# Nanobody mutations at a thioredoxin interface

## The starting complex

The target is thioredoxin from Fusobacterium, and the binder is a nanobody (VHH) of 121 residues. All structures and binding outcomes here are computed predictions, not laboratory measurements.

Target sequence: MSSLINLNEITFKEEVINNKGIVIVDFWAEWCGPCKVLAPILEEISEEGKVKIYKVNVDENPSLAGQFGIKSIPTMVVFENGIRVDQVVGLRPKEEIKEKLAAY

Starting nanobody: QVQLVESGGGLVQAGGSLRLSCAASGFTSPISAMHWYRQAPGKEREWVAAIYVADGSTHYADSVKGRFTISRDNAKNTVYLQMNSLKPEDTAVYYCNVGAYPSPYMVRLYWGQGTQVTVSS

Computed backbone of the complex, before any changes:
């Protein structure tokens, strides 16, 4: 079962913008096949305990998706101290994602 | 070039009906889902309804369930929203949104320009 928390605008501010660390946000939708393939990969990475990973459903949060210019899904946005520092567009293998995140 | 053109909006009295259309053209990749969103003055854009292409299933926001019906003409890449029992609270700009696969690794999102629906009391 997925343990990753879906955020809304209020919890996004609390958990991402006001966070002093590294946070990954996965923008996704239920109808997005590659998003569903990415989800268990992100759960595995999250379970390793080194990064906080949240999800934002673009159907439920179109204004958040628009605010960050999300034009394709899945898109993982990397936040450091509440500021976007990187993003990864599209489904990637687990090791490619981990390698990118290791730089933070 | 991808185009999404909404039509069918207008002014209607409460209790009335409207049918919105969104004609999708220029897509060279498979469509994943087709949606309607709306944005009322001073409010955030909200999801209204979706049809998922893979299984043909339809999905609705609670605020419109039982009153609105989404449907699709597969032959013409057109999605419809039949809106019945309209309320003043349904007044908004209605937007078509389509997700399509440029590759097996992502879905790209496309937006129409919107069509105004005004429901008078």
């Amino acid at each position: 079962m997925s343990s990753l928390i879906n955020l809304n605008e209020i919890t996004f501010k609390e958990e991402v913008i006001n966070n002093k660390g590294i946070v990954i946000v996965d923008f996704w939708a239920e109808w997005c096949g590659p998003c569903k393939v990415l989800a268990p990969i992100l759960e595995e990475i999250s379970e390793e305990g080194k990064v906080k990973i949240y999800k934002v459903n673009v159907d439920e949060n179109p204004s958040l998706a628009g605010q960050f210019g999300i034009k394709s899904i899945p898109t993982m946005v990397v936040f450091e101290n509440g500021i976007r520092v990187d993003q990864v567009v599209g489904l990637r293998p687990k090791e490619e994602i981990k390698e990118k995140l290791a730089a933070y | 070039q991808v185009q999404l053109v909404e039509s069918g909006g207008g002014l209607v009295q409460a209790g009335g009906s409207l049918r919105l259309s969104c004609a999708a053209s220029g897509f060279t990749s498979p469509i994943s889902a087709m949606h309607w969103y709306r944005q009322a003055p001073g409010k955030e854009r909200e999801w209204v309804a979706a049809i998922y292409v893979a299984d043909g299933s339809t999905h609705y926001a609670d605020s419109v369930k039982g009153r609105f019906t989404i449907s699709r003409d597969n032959a013409k890449n057109t999605v419809y929203l039949q809106m019945n029992s309209l309320k003043p609270e349904d007044t908004a700009v209605y937007y078509c949104n389509v997700g399509a696969y440029p590759s097996p690794y992502m879905v790209r999102l496309y937006w129409g320009q919107g069509t105004q629906v005004t429901v008078s009391s």

Residues are numbered sequentially along each chain, not by an antibody scheme. The nanobody surrounds the target's Trp31 with Ser32, Ala33 and His35 of CDR1, Tyr52 of CDR2, and Val107 and Leu109 of CDR3. In CDR3, Tyr105, Val107 and Leu109 form backbone hydrogen bonds with the target's Leu91, Ile73 and Lys71, respectively. Framework residue Tyr37 hydrogen bonds to the target's Asp59. Each mutant is made from, and compared with, the running best, which is initially this design.

## The Trp31 surface and its neighbors

Y52V/V107M/L109Q changes three binder residues that contact the target's Trp31. Tyr52 also touches the target's Glu30, Val107 its Cys32 and Pro34, and Leu109 its Lys71. The mutant scores far below the start and yields no reliable binding geometry. The packing around Trp31 is probably disrupted, but no single mutation can be blamed.

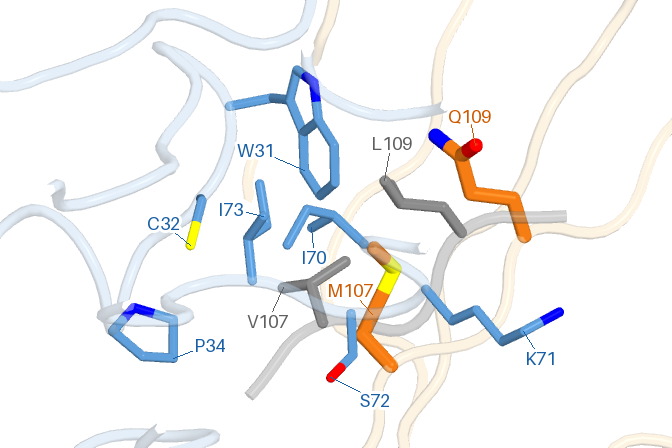
V107M and L109Q near target Trp31, Cys32, Pro34 and Ile70 to Ile73, with old side chains gray, new ones orange and target residues blue. Here and below, any dashes link polar atoms that lie close in one sampled model; some don't hold up in repeat predictions, and the text doesn't count them.

M106S replaces a CDR3 methionine that rests on the target's Val89 and Gly90. Predicted binding is weaker. The short serine only grazes the target, and the binder's Ser32 loses its hold on Trp31. New framework contacts with the target's Ser63 apparently do not compensate.

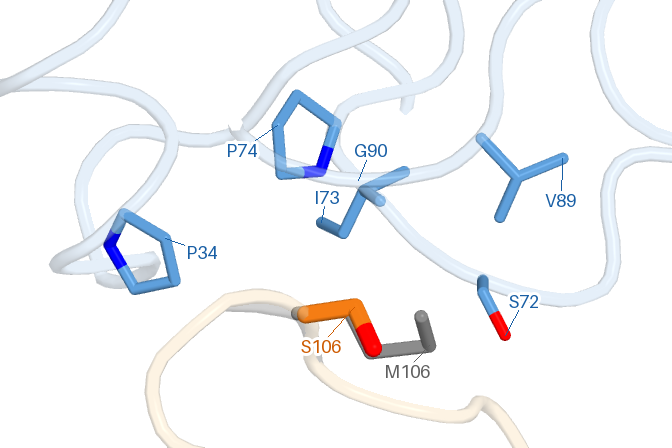
M106S with target Pro34, Ser72 to Pro74, Val89 and Gly90.

Y52F removes the hydroxyl from the ring lying against the target's Glu30 and Trp31. Predicted binding is much weaker, with no dependable placement of the nanobody. The hydroxyl seems to matter, although the starting contacts show no hydrogen bond that would explain why.

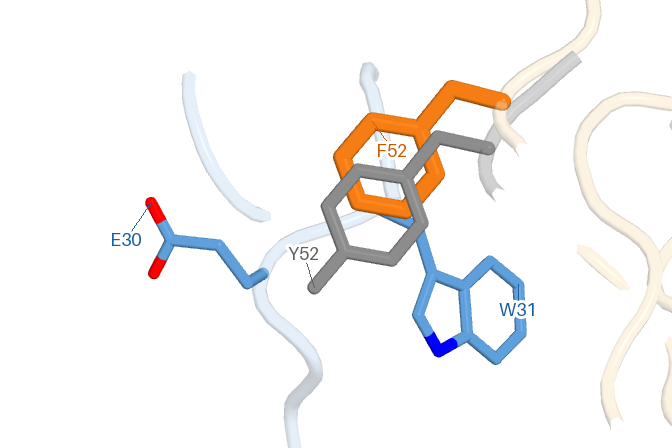
Y52F with target Glu30 and Trp31.

S32M/H35L/M106S alters two CDR1 residues that contact the target's Trp31, with Ser32 also hydrogen bonding to its backbone, and removes the methionine on Val89 and Gly90. The mutant scores above the start and becomes the running best. Met32 lies against Trp31, Leu35 meets the target's Asp59, and Ser106 makes only glancing contact. The binder's Tyr37 gains a hydrogen bond to the Asp59 backbone, while its Tyr101 leaves the target's Pro34. Since M106S alone is unfavorable, the gain probably involves the more hydrophobic CDR1.

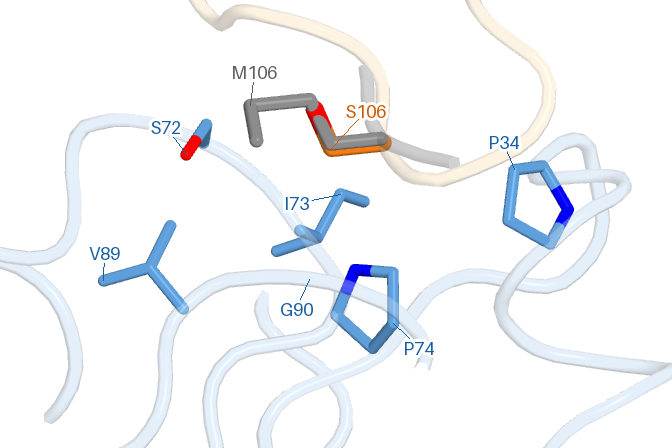
M106S, one of the three mutations, with target Pro34, Ser72 to Pro74, Val89 and Gly90.

## CDR3 near Ser72 and Leu91

R108E reverses the charge of a binder residue resting on the target's Ser72. It is predicted to be tolerated, and the running best stands. The glutamate only brushes the target's Lys71 and Ser72, which suggests that charge matters little here.

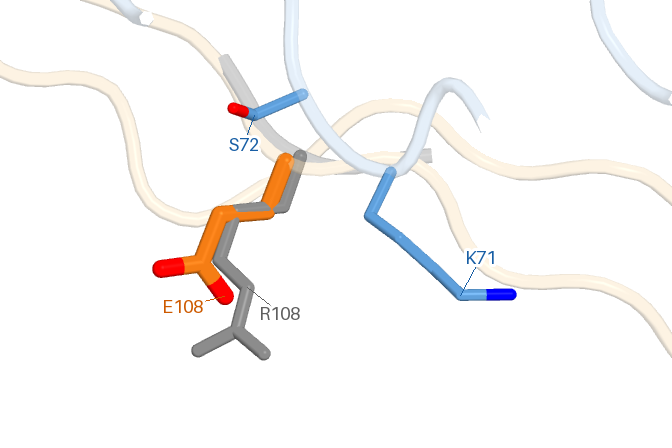
R108E with target Lys71 and Ser72.

Y105F modifies the residue that lies on the target's Leu91 and pairs with its backbone. The mutant scores level with the running best and is not carried forward. Phenylalanine keeps both interactions, neither of which needs a hydroxyl.

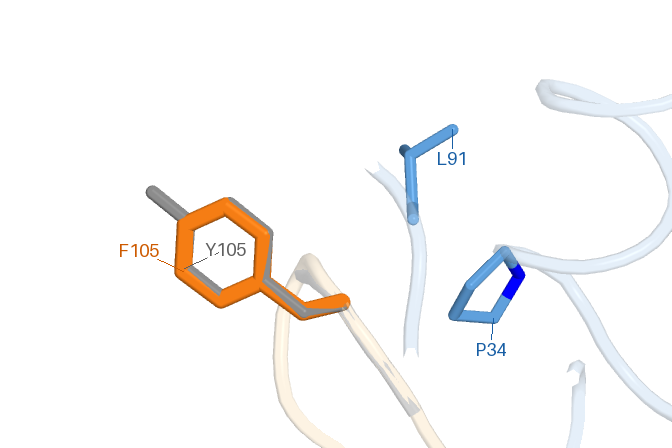
Y105F with target Pro34 and Leu91.

## CDR1 and CDR2 around Trp31

Y52W enlarges the ring that contacts the target's Glu30 and Trp31. The mutation is predicted to be severely damaging. Tryptophan touches the same residues, and although the binder's Tyr37 loses its bond to the Asp59 backbone, the contacts hardly explain so large a drop. Taken with Y52F, this suggests that the site needs tyrosine's particular shape and polarity.

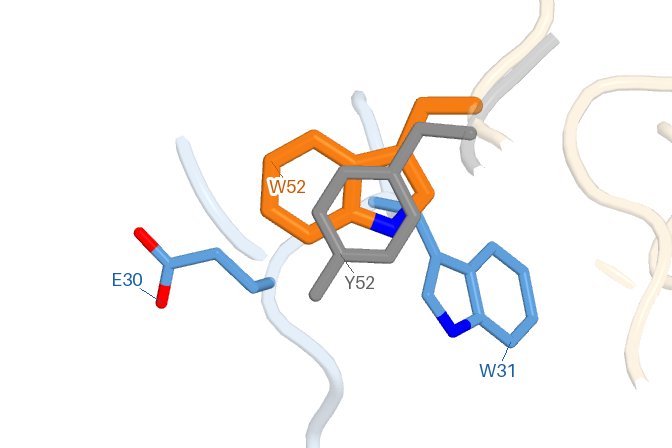
Y52W with target Glu30 and Trp31.

L35H restores the original histidine in place of the leucine touching the target's Asp59. Predicted binding is far weaker, even though histidine contacts the target's Trp31 and hydrogen bonds to both it and Asp59. This reversal isolates Leu35 as important to the running best. Burying a polar ring may cost more than its hydrogen bonds return.

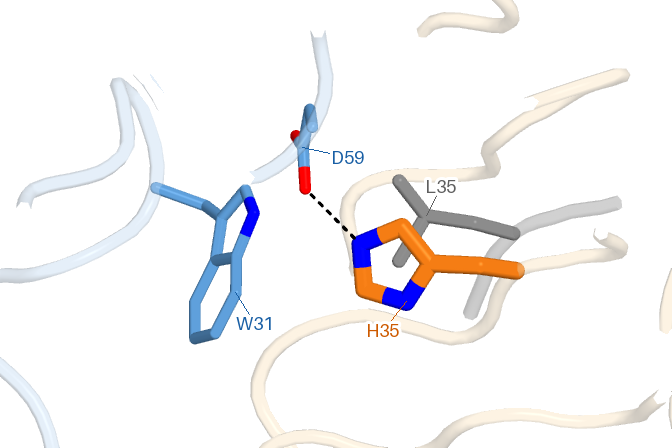
L35H with target Trp31 and Asp59.

## Along the CDR3 loop

G99F/Y105F/S106G changes a glycine that skims the target's Trp31, the tyrosine on its Leu91, and the lightly engaged Ser106. The mutant scores far below the running best, and its placement is uncertain. Y105F is tolerated alone, so crowding at position 99 or added flexibility at 106 is the likelier cause.

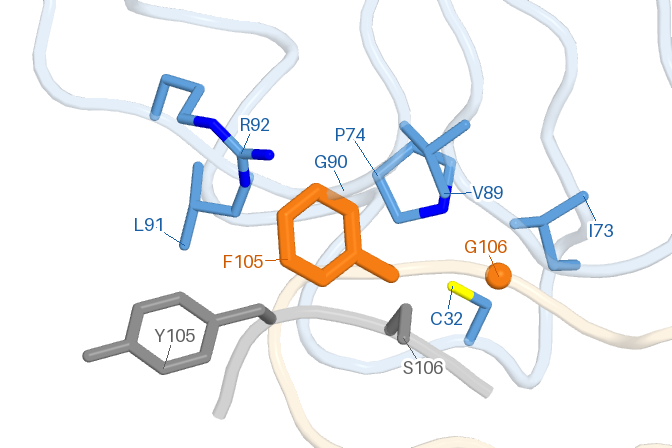
Y105F and S106G, with the mutant superposed on the earlier pose, near target Cys32, Ile73, Pro74 and Val89 to Arg92.

P104E replaces a proline in marginal contact with the target's Pro34 and Leu91. Predicted binding is essentially unchanged, and the proline stays. Glutamate is just as peripheral, so its charge can probably remain in water.

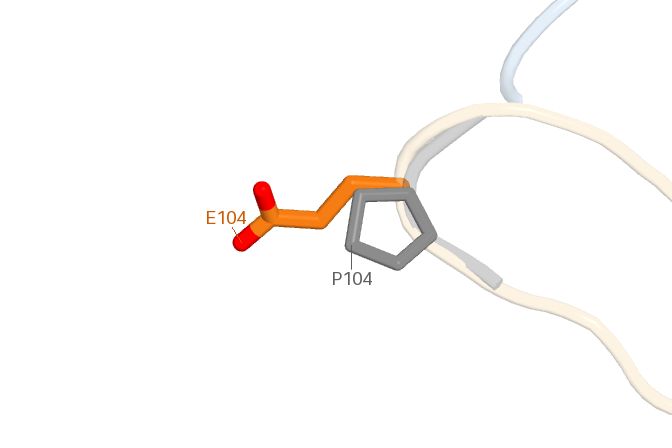
P104E, with no target residue close enough to be drawn.

Y101L replaces a tyrosine that has no steady target contact in the running best. It is predicted to be highly advantageous and is carried forward. Leu101 settles against the target's Pro34, Leu35 now meets its Trp31, and Val107 gains contact with its Cys32 and Ile73. Tyr37's bond to the Asp59 backbone is lost. The smaller, nonpolar side chain probably suits the proline ring and lets the surrounding interface close more tightly.

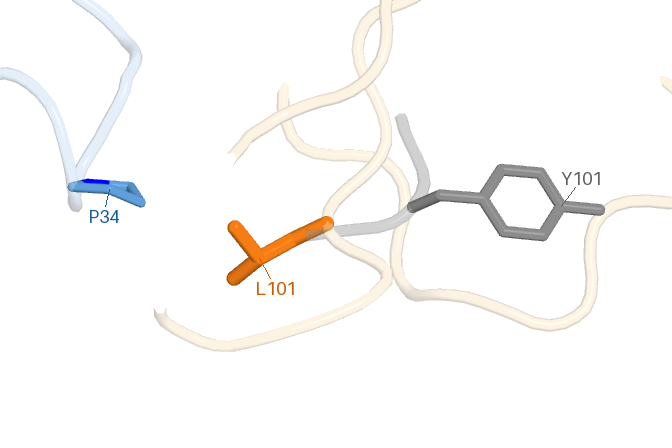
Y101L with target Pro34.

V107G removes a side chain that contacts the target's Trp31, Cys32 and Ile73, at a position backbone-bonded to Ile73. The mutant scores far below the running best. The nanobody adopts a different pose, in which Gly107 has no lasting contact. Valine probably anchors the loop by filling this hydrophobic space.

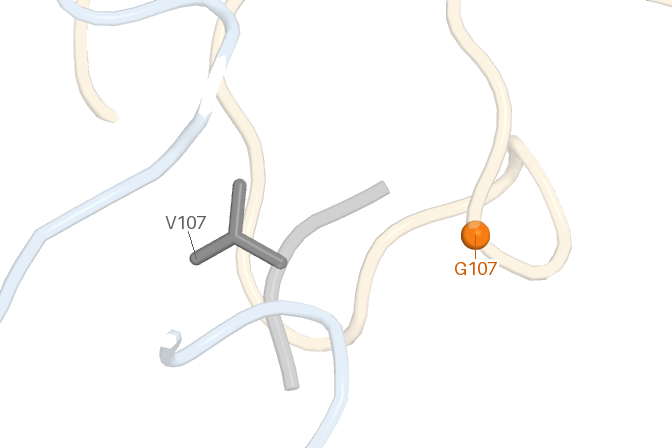
V107G, with the previous binder superposed on the mutant's pose and no target residue close enough to be drawn.

## The side chains enclosing Trp31

A33V/R108Q/L109F enlarges Ala33, which touches the target's Trp31, and Leu109, which touches its Trp31, Lys71 and Ile73. It also neutralizes Arg108, which grazes Lys71 and Ser72. Predicted binding is much weaker, and no credible pose emerges. Position 108 tolerates glutamate in an earlier design, so extra bulk beside Trp31 is the more plausible cause.

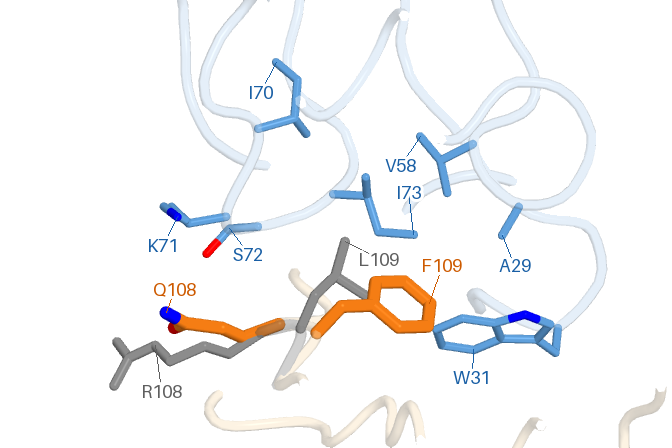
L109F and R108Q, with the mutant superposed on the earlier pose, near target Ala29, Trp31, Val58 and Ile70 to Ile73.

L35D puts a charge in place of the leucine now lying against the target's Trp31. It is predicted to be highly damaging. The pose shifts, Asp35 finds no steady partner, and the binder's Val107 loses its side-chain contact with Ile73. As with histidine, a polar group seems poorly suited to this site, and the target's nearby Asp59 may also repel it.

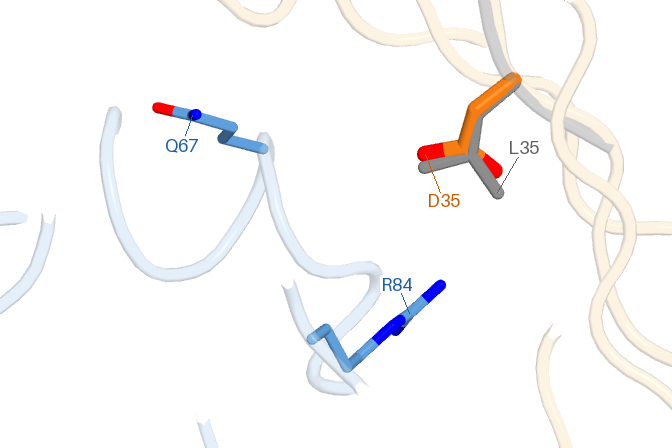
L35D, with the previous binder superposed on the mutant's pose, near target Gln67 and Arg84.

L35H/Y52L/R108E changes the leucine on the target's Trp31, the tyrosine on its Glu30 and Trp31, and the arginine near its Lys71 and Ser72. The mutant scores far below the running best and cannot be placed reliably. This agrees with the earlier sensitivity of positions 35 and 52, though their effects are not separated here.

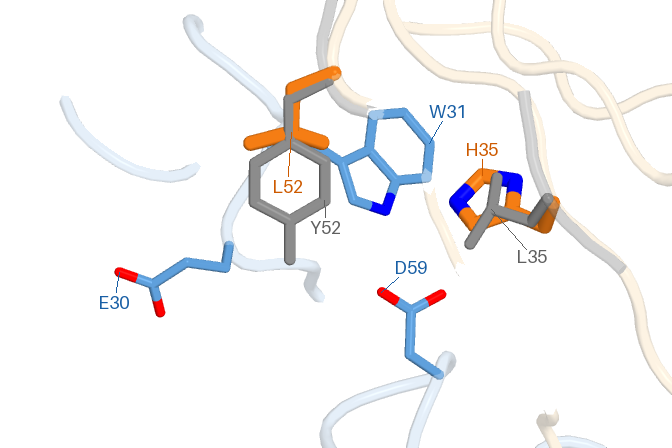
L35H and Y52L with target Glu30, Trp31 and Asp59.

## CDR3 around Cys32 and Pro34

V107A shortens the valine that contacts the target's Trp31, Cys32 and Ile73. Predicted binding is far weaker, with no well-defined pose. Alanine, like glycine, appears too small to fill the space.

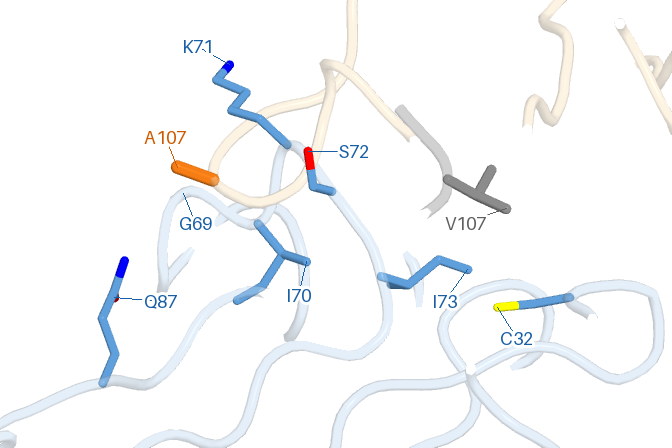
V107A, with the mutant superposed on the earlier pose, near target Cys32, Gly69 to Ile73 and Gln87.

P102V replaces a CDR3 proline with no steady target contact. The mutant scores above the running best and is kept. Valine makes no steady contact either, but the binder's Val107 now reaches the target's Pro34. The benefit is probably indirect, perhaps because the loop is freed from proline's backbone constraint.

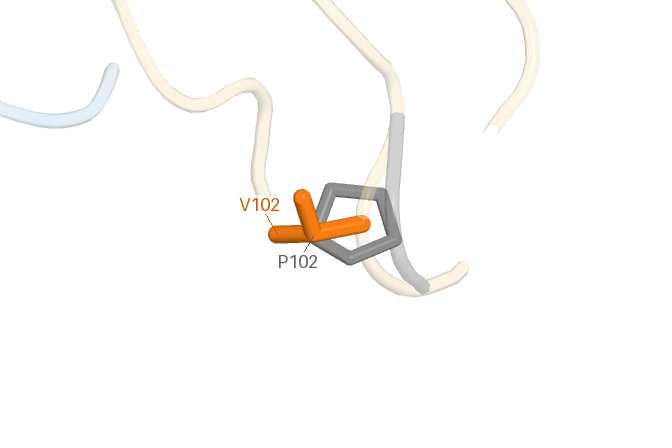
P102V, with no target residue close enough to be drawn.

## What the target favors

The best design overall carries S32M/H35L/Y101L/P102V/M106S. It scores far above the start, and its interface is predicted with confidence.

Final nanobody: QVQLVESGGGLVQAGGSLRLSCAASGFTSPIMAMLWYRQAPGKEREWVAAIYVADGSTHYADSVKGRFTISRDNAKNTVYLQMNSLKPEDTAVYYCNVGALVSPYSVRLYWGQGTQVTVSS

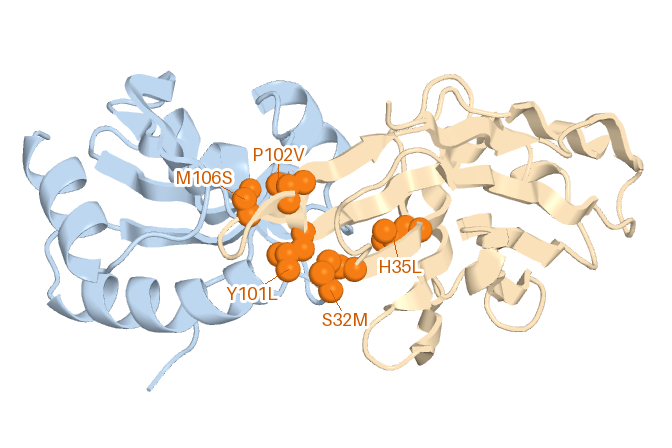
The final complex, with the target pale blue, the binder pale orange and side chains that differ from the start as orange spheres.

The predictions favor a close-fitting, largely hydrophobic enclosure for the target's Trp31, built from the binder's Met32, Ala33, Leu35, Tyr52, Val107 and Leu109. Single mutations support leucine at 35, tyrosine at 52 and valine at 107, whereas positions 32, 33 and 109 are tested only in combinations. Leucine at 101 suits the target's Pro34, and valine at 102 seems to help indirectly. The CDR3 backbone bonds to the target's Lys71, Ile73 and Leu91 persist in the final design, as does Tyr37's hydrogen bond to Asp59.

There is more latitude at binder positions 104 and 108, which accept glutamate, and at 105, which accepts phenylalanine. The predictions disfavor polar or charged residues at 35, other aromatic rings at 52, smaller residues at 107, and probably added bulk at 33, 99 or 109.